User: A tryptophan sits on a helix of chloramphenicol phosphotransferase, just past a loop with a run of aspartates. What does a minibinder need to fit this site?

The target sequence: MLRLHRWIVLGEFRTMSVFVLLLGFPGVGKLTIAKELGSLISAKIVDNHWFNNPILRLLDDDQTAPLPKGVWEYTGRVRQAVLDAITAYSGPSANFIFTHAGVESDERSTRTYQQFFDAARQRAAVFVPVRLLCAEEELARRVSSPARRDHLKTTDVETSRSRSQQAVVLDIPHQHALTLDVTFMSPLESAAAIRDHVARRSA

The starting binder: MPYDYSMSEFLRRLVRALEKGRITPAQAERMIARYLSKSPGLTDDEQEVLEFLIKYIRDNPGDPENIIALLRFFAGN

Predicted structure:
Amino acid sequence: MLRLHRWIVLGEFRTMSVFVLLLGFPGVGKLTIAKELGSLISAKIVDNHWFNNPILRLLDDDQTAPLPKGVWEYTGRVRQAVLDAITAYSGPSANFIFTHAGVESDERSTRTYQQFFDAARQRAAVFVPVRLLCAEEELARRVSSPARRDHLKTTDVETSRSRSQQAVVLDIPHQHALTLDVTFMSPLESAAAIRDHVARRSA
Amino acid sequence: MPYDYSMSEFLRRLVRALEKGRITPAQAERMIARYLSKSPGLTDDEQEVLEFLIKYIRDNPGDPENIIALLRFFAGN
């Protein structure tokens, strides 16, 4: 009986599940890179917006009061529900790419990271946290409207009073962690670098 | 009701209102959340910026100078 299903068991053990977590400041291109990477490694993309939208859509149009203190706890509960569903429904070899800014308060960013890390452990998946960095001038160009992008220059950045906004991107030690500067890389080039890194960790 | 102006125009209006003391950081946070919920044409990057701003203002309500700096950065000033 067990020998009749040997190839099925071996097939499941030959291809390990990979969880890639892309961290980076808004505008670095996380979702675009995730889409390219998903094509390269056959992974499903779990957009961070899925966790926030159900909660933020409950806001009353006429409210001028601040958001409830617990709003980000509820987004965390939605995230956990999605991660639980992945564990319950996905095949043991399915690959996933998650995105997160990783720039919340230290405590919240660490808790969010832990949710993804724990989900990977529950699946015996290879967890690959990737920290994406981009030079401040290029980052400003990427987030700008088309009109601003046409006028943005190096001297404009040098005279800007804006602070470096990437200093707080979460940098959690992990054996498979990658820090990647994407300033001069296309989304496909960035995805290919990540794919190559993943291949070395999941072989 | 959809908004009829871009994220950049919206953020610039917030900067002016904050600089003149017409709104508080808590009010700015709420206005950003409302803009996010009512703007059907946001790109993925724009939505991420707005979500980040909501979280940042919540975490740093006593630092309006940094809030304004971030709003200017994403507004493209």

Model: Every structure and binding outcome here is computed, not measured. Each round makes replacements in the parent sequence, the best binder so far, and only those that improve on it carry forward.

User: What do Glu51 to Lys and Leu70 to Met do?

Model: The pair scores below the parent sequence, with no reliable placement on the target. Glu51 hydrogen-bonds to target Asn52, while Leu70 rests on target Phe25 and Gln165. Reversing the charge may upset the polar contact, but neither replacement is tested alone.

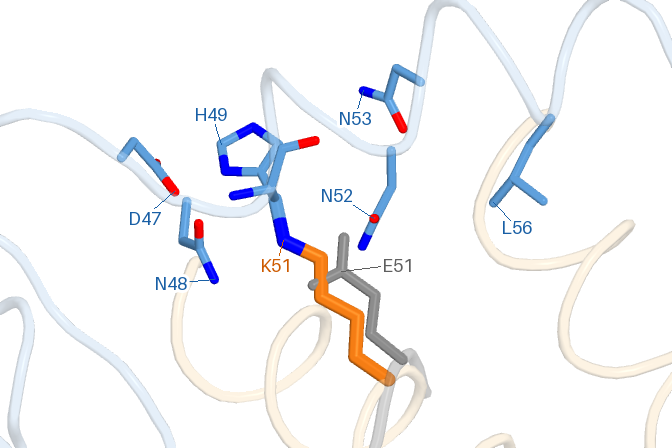
Glu51 to Lys, with the old side chain gray, the new one orange, and target residues including Asn52 blue. In every panel, a dashed line is a polar contact in that particular model; the discussion ignores those that don't recur across predictions.

User: And Arg58 to Tyr?

Model: This is expected to enhance affinity and is kept. Arginine touches target Leu67 and bonds to the loop backbone. Tyrosine packs against target Leu67, Lys69, Val71 and Trp72 and bonds to the Lys69 backbone. Its ring probably suits this largely nonpolar patch.

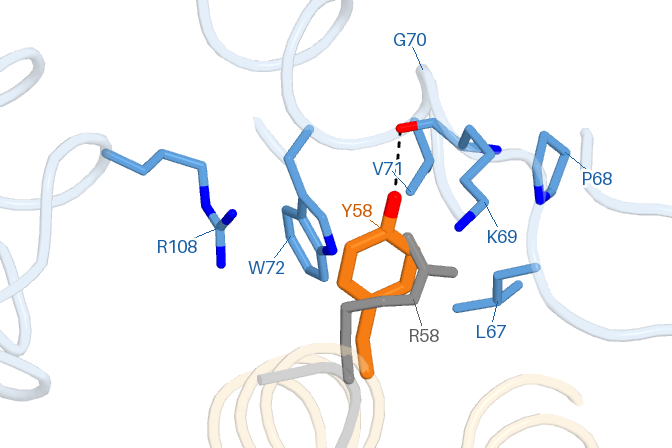
Arg58 to Tyr, with target Leu67, Lys69, Val71 and Trp72.

User: Asp44 to Leu with Glu51 to Asp?

Model: The calculation disfavors them. Leu44 still touches target Leu31, and Asp51 still reaches target His49 and Asn52, so the contacts offer no clear explanation.

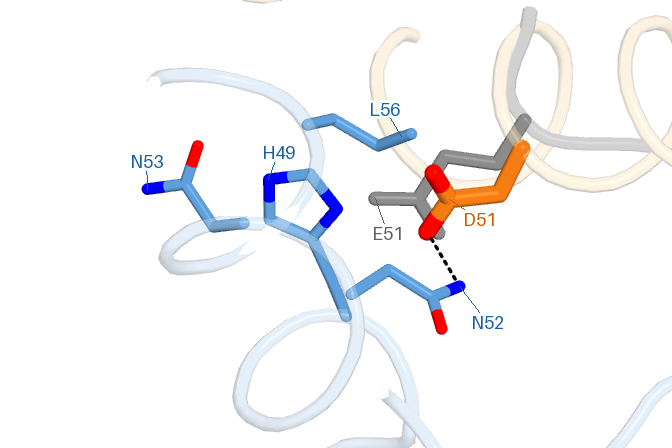
Glu51 to Asp, with target His49 and Asn52.

User: What about Glu51 to Pro and Ala75 to Pro?

Model: They score far below the parent sequence, and no dependable complex emerges. Proline cannot make Glu51's hydrogen bond to target Asn52, while Ala75 has no stable contact to lose. Both positions lie in helices, which proline probably distorts.

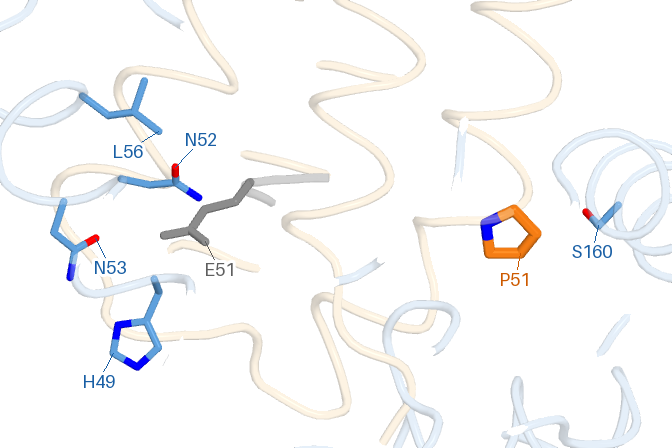
Glu51 to Pro, overlaid on the earlier design's pose, with target His49 and Asn52.

User: Lys55 to Met?

Model: Predicted affinity is essentially unchanged. Methionine keeps the packing on target Trp72, adds target Val103 and Glu104, and removes a positive charge near target Arg108. A long side chain may matter more here than charge.

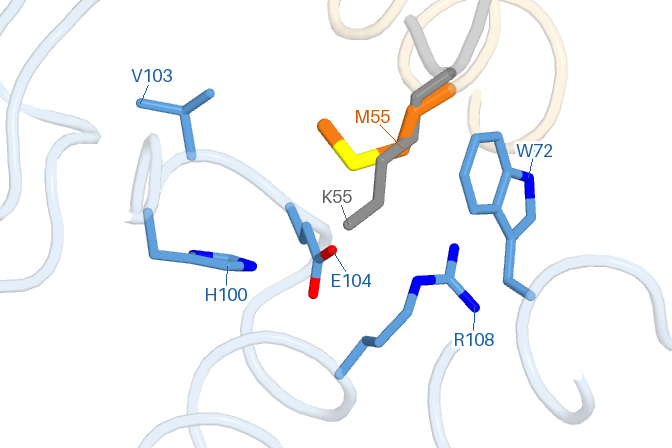
Lys55 to Met, with target Trp72, Val103, Glu104 and Arg108.

User: How do Met7 to Phe and Gln27 to Thr fare?

Model: They score level with the parent sequence. Position 7 makes no lasting contact either way, and Thr27 gives up only a glancing touch on target Gln63 and Thr64.

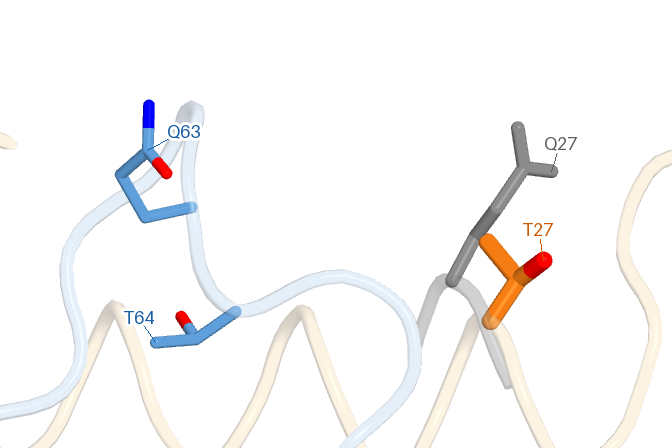
Gln27 to Thr, with target Gln63 and Thr64.

User: Ala33 to Leu and Glu48 to Asp?

Model: The calculation favors the pair, and both carry forward. Where alanine makes no stable contact, Leu33 reaches from the second helix to target Leu56, Leu59 and Asp60. Asp48 preserves glutamate's salt bridge to target Lys30. The added packing is a plausible cause, though this round cannot separate the two.

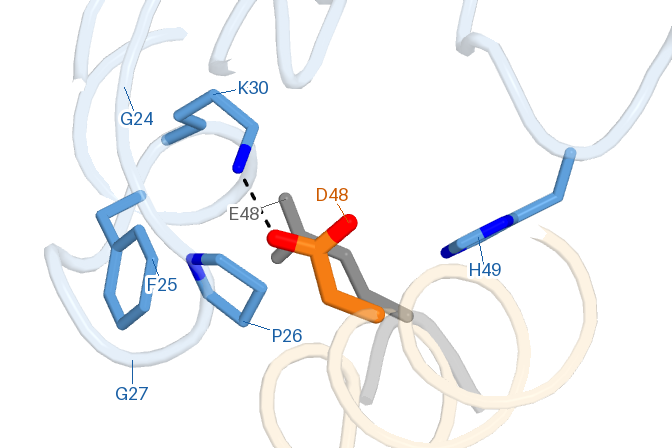
Glu48 to Asp, with target Pro26 and Lys30.

User: Tyr56 to His with Arg72 to Phe?

Model: The calculation is indifferent. Tyr56 only grazes target Glu104, and neither Arg72 nor either new side chain holds a steady contact.

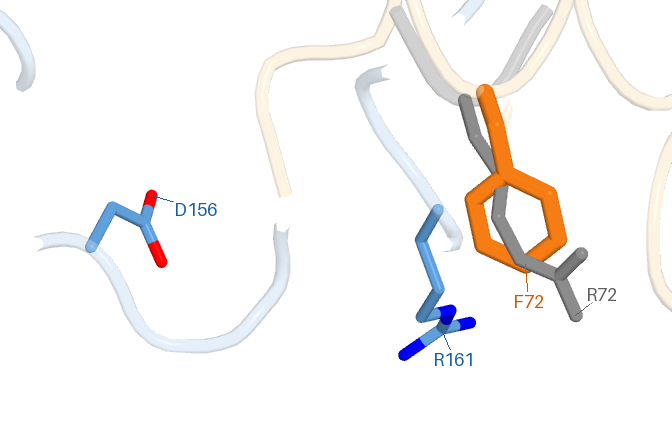
Arg72 to Phe, with target Asp156 and Arg161.

User: Glu9 to Gln and Asp45 to Glu?

Model: No real change in affinity is expected. Position 9 stays out of the interface, while position 45 trades packing on target Gly27 for a hydrogen bond to its backbone.

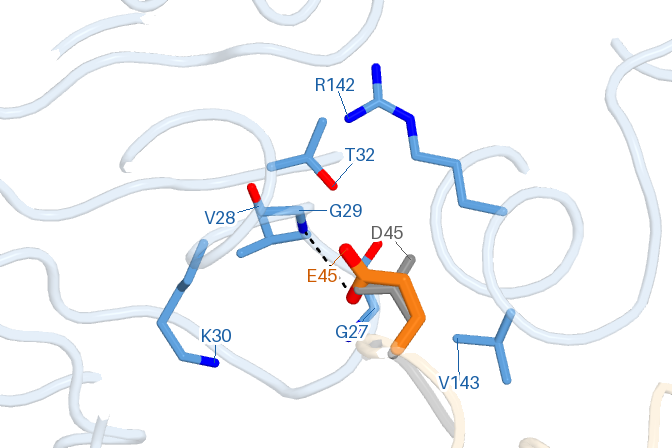
Asp45 to Glu, with target Gly27.

User: What happens with Asp48 to Ala and Phe73 to Leu?

Model: They are expected to reduce affinity. Alanine loses the salt bridge to target Lys30. On the fourth helix, Phe73 covers target Leu139, Ala140 and Thr159, whereas the smaller leucine meets only target Glu136. Either loss could be responsible.

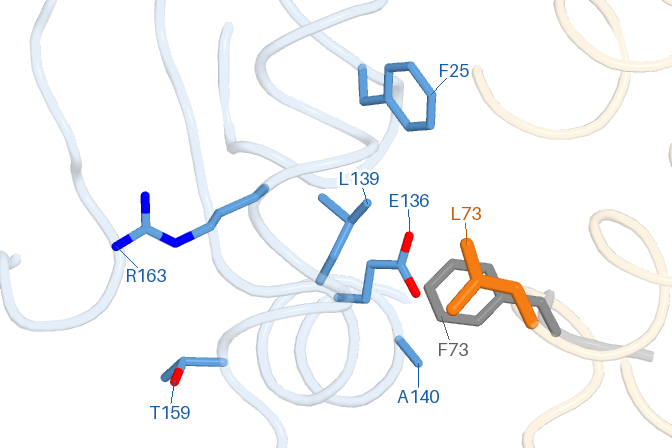
Phe73 to Leu, with target Glu136, Leu139, Ala140 and Thr159.

User: Ser37 to Phe and Gln47 to Lys?

Model: This design scores above the parent sequence and takes its place. Serine touches only target Asp60, but phenylalanine also spreads over target Asn53, Leu56 and Arg57. Lys47 loses most of glutamine's contact with target His49. The ring may help by burying more surface, although its effect is not isolated.

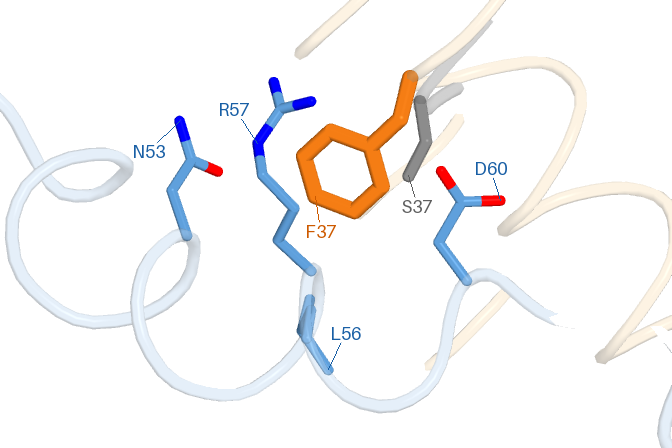
Ser37 to Phe, with target Asn53, Leu56, Arg57 and Asp60.

User: Glu29 to Lys?

Model: The calculation strongly disfavors it. Both side chains lie against target Leu67, but binder Arg30 loses hydrogen bonds to the backbone of target Leu59 and Pro66, and binder Ala26 loses its contact with that proline. A positive charge beside Arg30 may unsettle its hold on the loop.

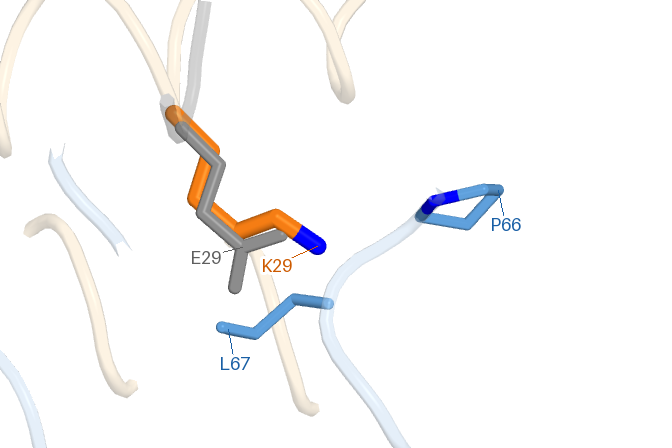
Glu29 to Lys, with target Pro66 and Leu67.

User: And Glu29 to Met?

Model: It scores about even with the parent sequence and keeps the contact with target Leu67. The acid therefore seems dispensable, which suggests that lysine's trouble is its positive charge.

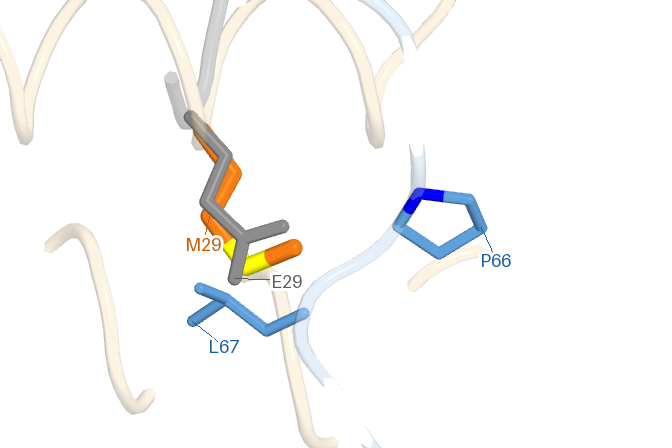
Glu29 to Met, with target Pro66 and Leu67.

User: Asp48 to Trp with Tyr58 to Glu?

Model: These are expected to reduce affinity sharply. Trp48 touches more of the target, including His49 and His100, but forfeits the salt bridge to target Lys30. Glu58 bonds to target Trp72 yet loses target Leu67, Lys69 and Val71. Each side chain appears mismatched to its surroundings.

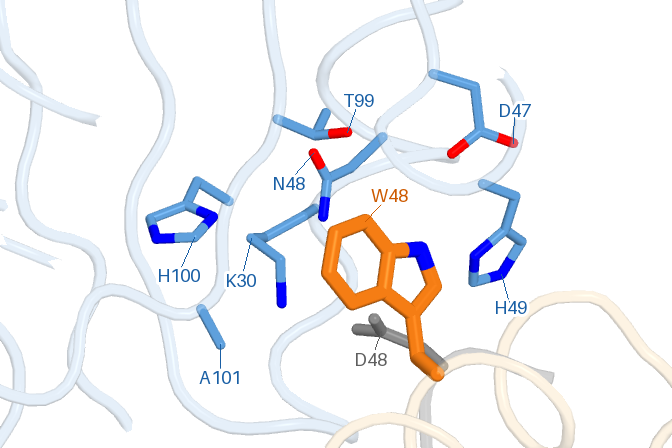
Asp48 to Trp, with target Lys30, His49 and His100.

User: Asp48 to Glu and Lys55 to Met?

Model: Modelled affinity holds steady. Glu48 keeps the bridge to target Lys30, and Met55 stays on target Trp72 while giving up lysine's bridge to target Glu104. Either acid seems to serve at position 48, which points to Leu33 as the source of that earlier gain.

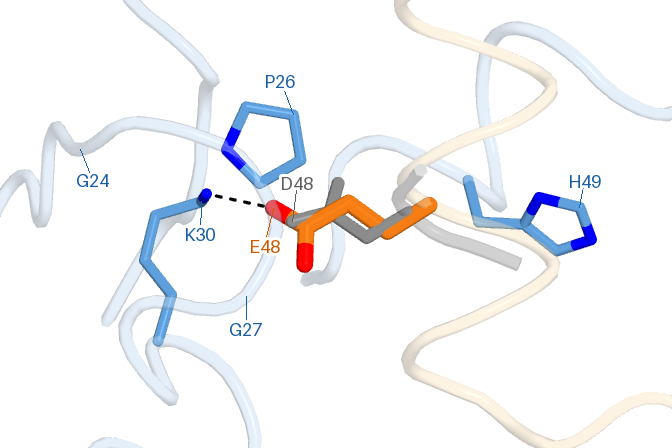
Asp48 to Glu, with target Pro26 and Lys30.

User: How about Glu29 to Gln and Lys38 to Arg?

Model: They are favored by the calculation, and both are kept. Gln29 stays against target Leu67, while Arg38 retains lysine's salt bridge to target Asp60 and adds packing there. Arginine's broad charged group may help, as may removing an acid near an acidic loop.

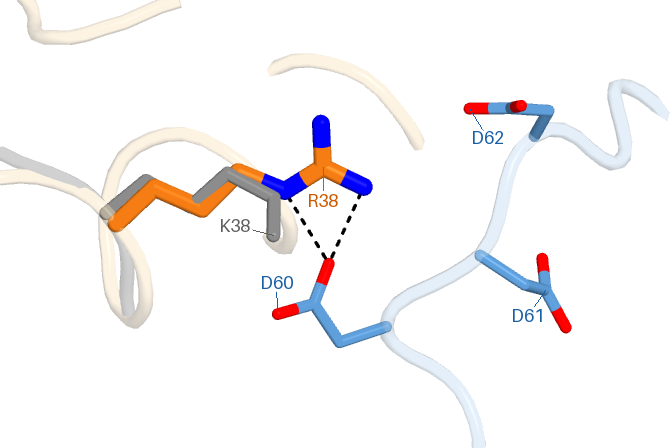
Lys38 to Arg, with target Asp60, Asp61 and Asp62.

User: Arg72 to Lys?

Model: It scores much like the parent sequence. Arginine has no persistent contact and lysine merely brushes target Arg148, as fits a peripheral position.

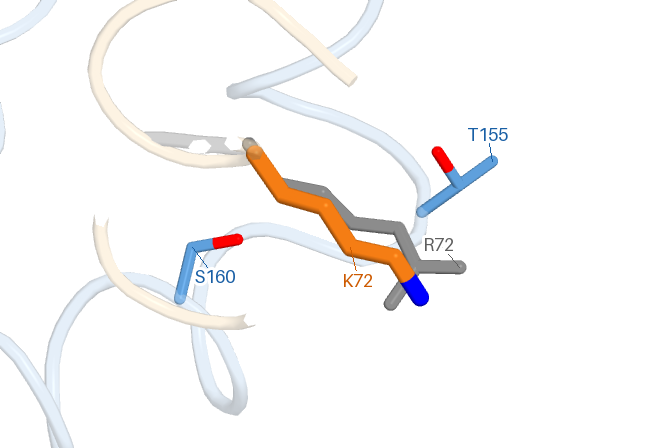
Arg72 to Lys, with target Thr155 and Ser160.

User: Val49 to Ala and Glu51 to Gln?

Model: Expected affinity stays about the same. Alanine loosens valine's contact with target Pro26. Gln51 still lies on target His49 and bonds to target Asn52, while its other hydrogen bond moves from that histidine to target Asn53. Reach and hydrogen bonding may matter more here than negative charge.

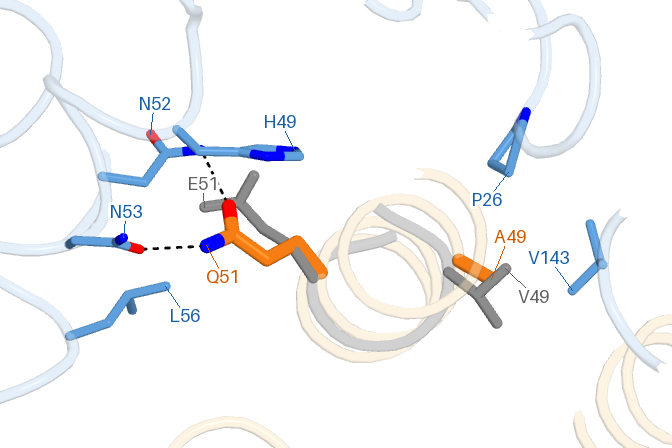
Glu51 to Gln and Val49 to Ala, with target Pro26, His49, Asn52 and Asn53.

User: Which design comes out best overall?

Model: The one carrying Glu29 to Gln, Ala33 to Leu, Ser37 to Phe, Lys38 to Arg, Gln47 to Lys, Glu48 to Asp and Arg58 to Tyr. It scores far above the start, with a confidently predicted interface.

Its sequence: MPYDYSMSEFLRRLVRALEKGRITPAQAQRMILRYLFRSPGLTDDEKDVLEFLIKYIYDNPGDPENIIALLRFFAGN

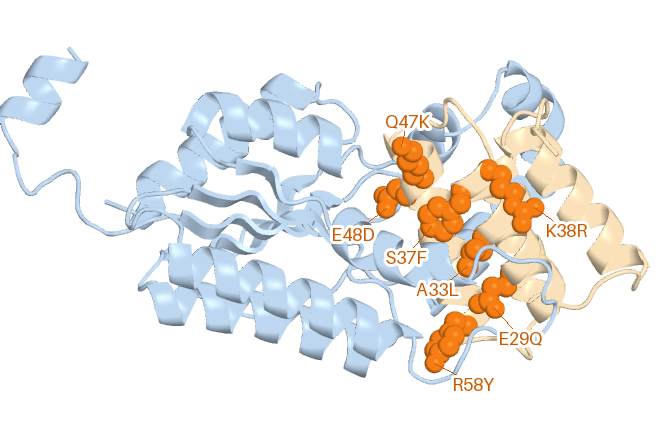
The final complex, with the target pale blue, the binder pale orange, and side chains that differ from the start as orange spheres.

User: So what does this target want from a binder?

Model: The predictions favor tyrosine at binder position 58, against target Leu67, Val71 and Trp72, the only gain from a lone replacement. In paired replacements, they favor large nonpolar side chains at 33 and 37, over target Leu56, and arginine at 38, beside target Asp60.

They also favor keeping an acid at 48 for target Lys30, glutamate or glutamine at 51 for target His49 and Asn52, and probably phenylalanine at 73. Lysine and methionine both serve at 55. Binder Arg30 grips the target's loop backbone, and binder Phe52 and Phe74 cover target Phe25 and Pro26, though no round varies them.

The clearest thing to avoid is lysine at 29. Designs with prolines in the helices, or with tryptophan at 48 alongside glutamate at 58, are also strongly disfavored.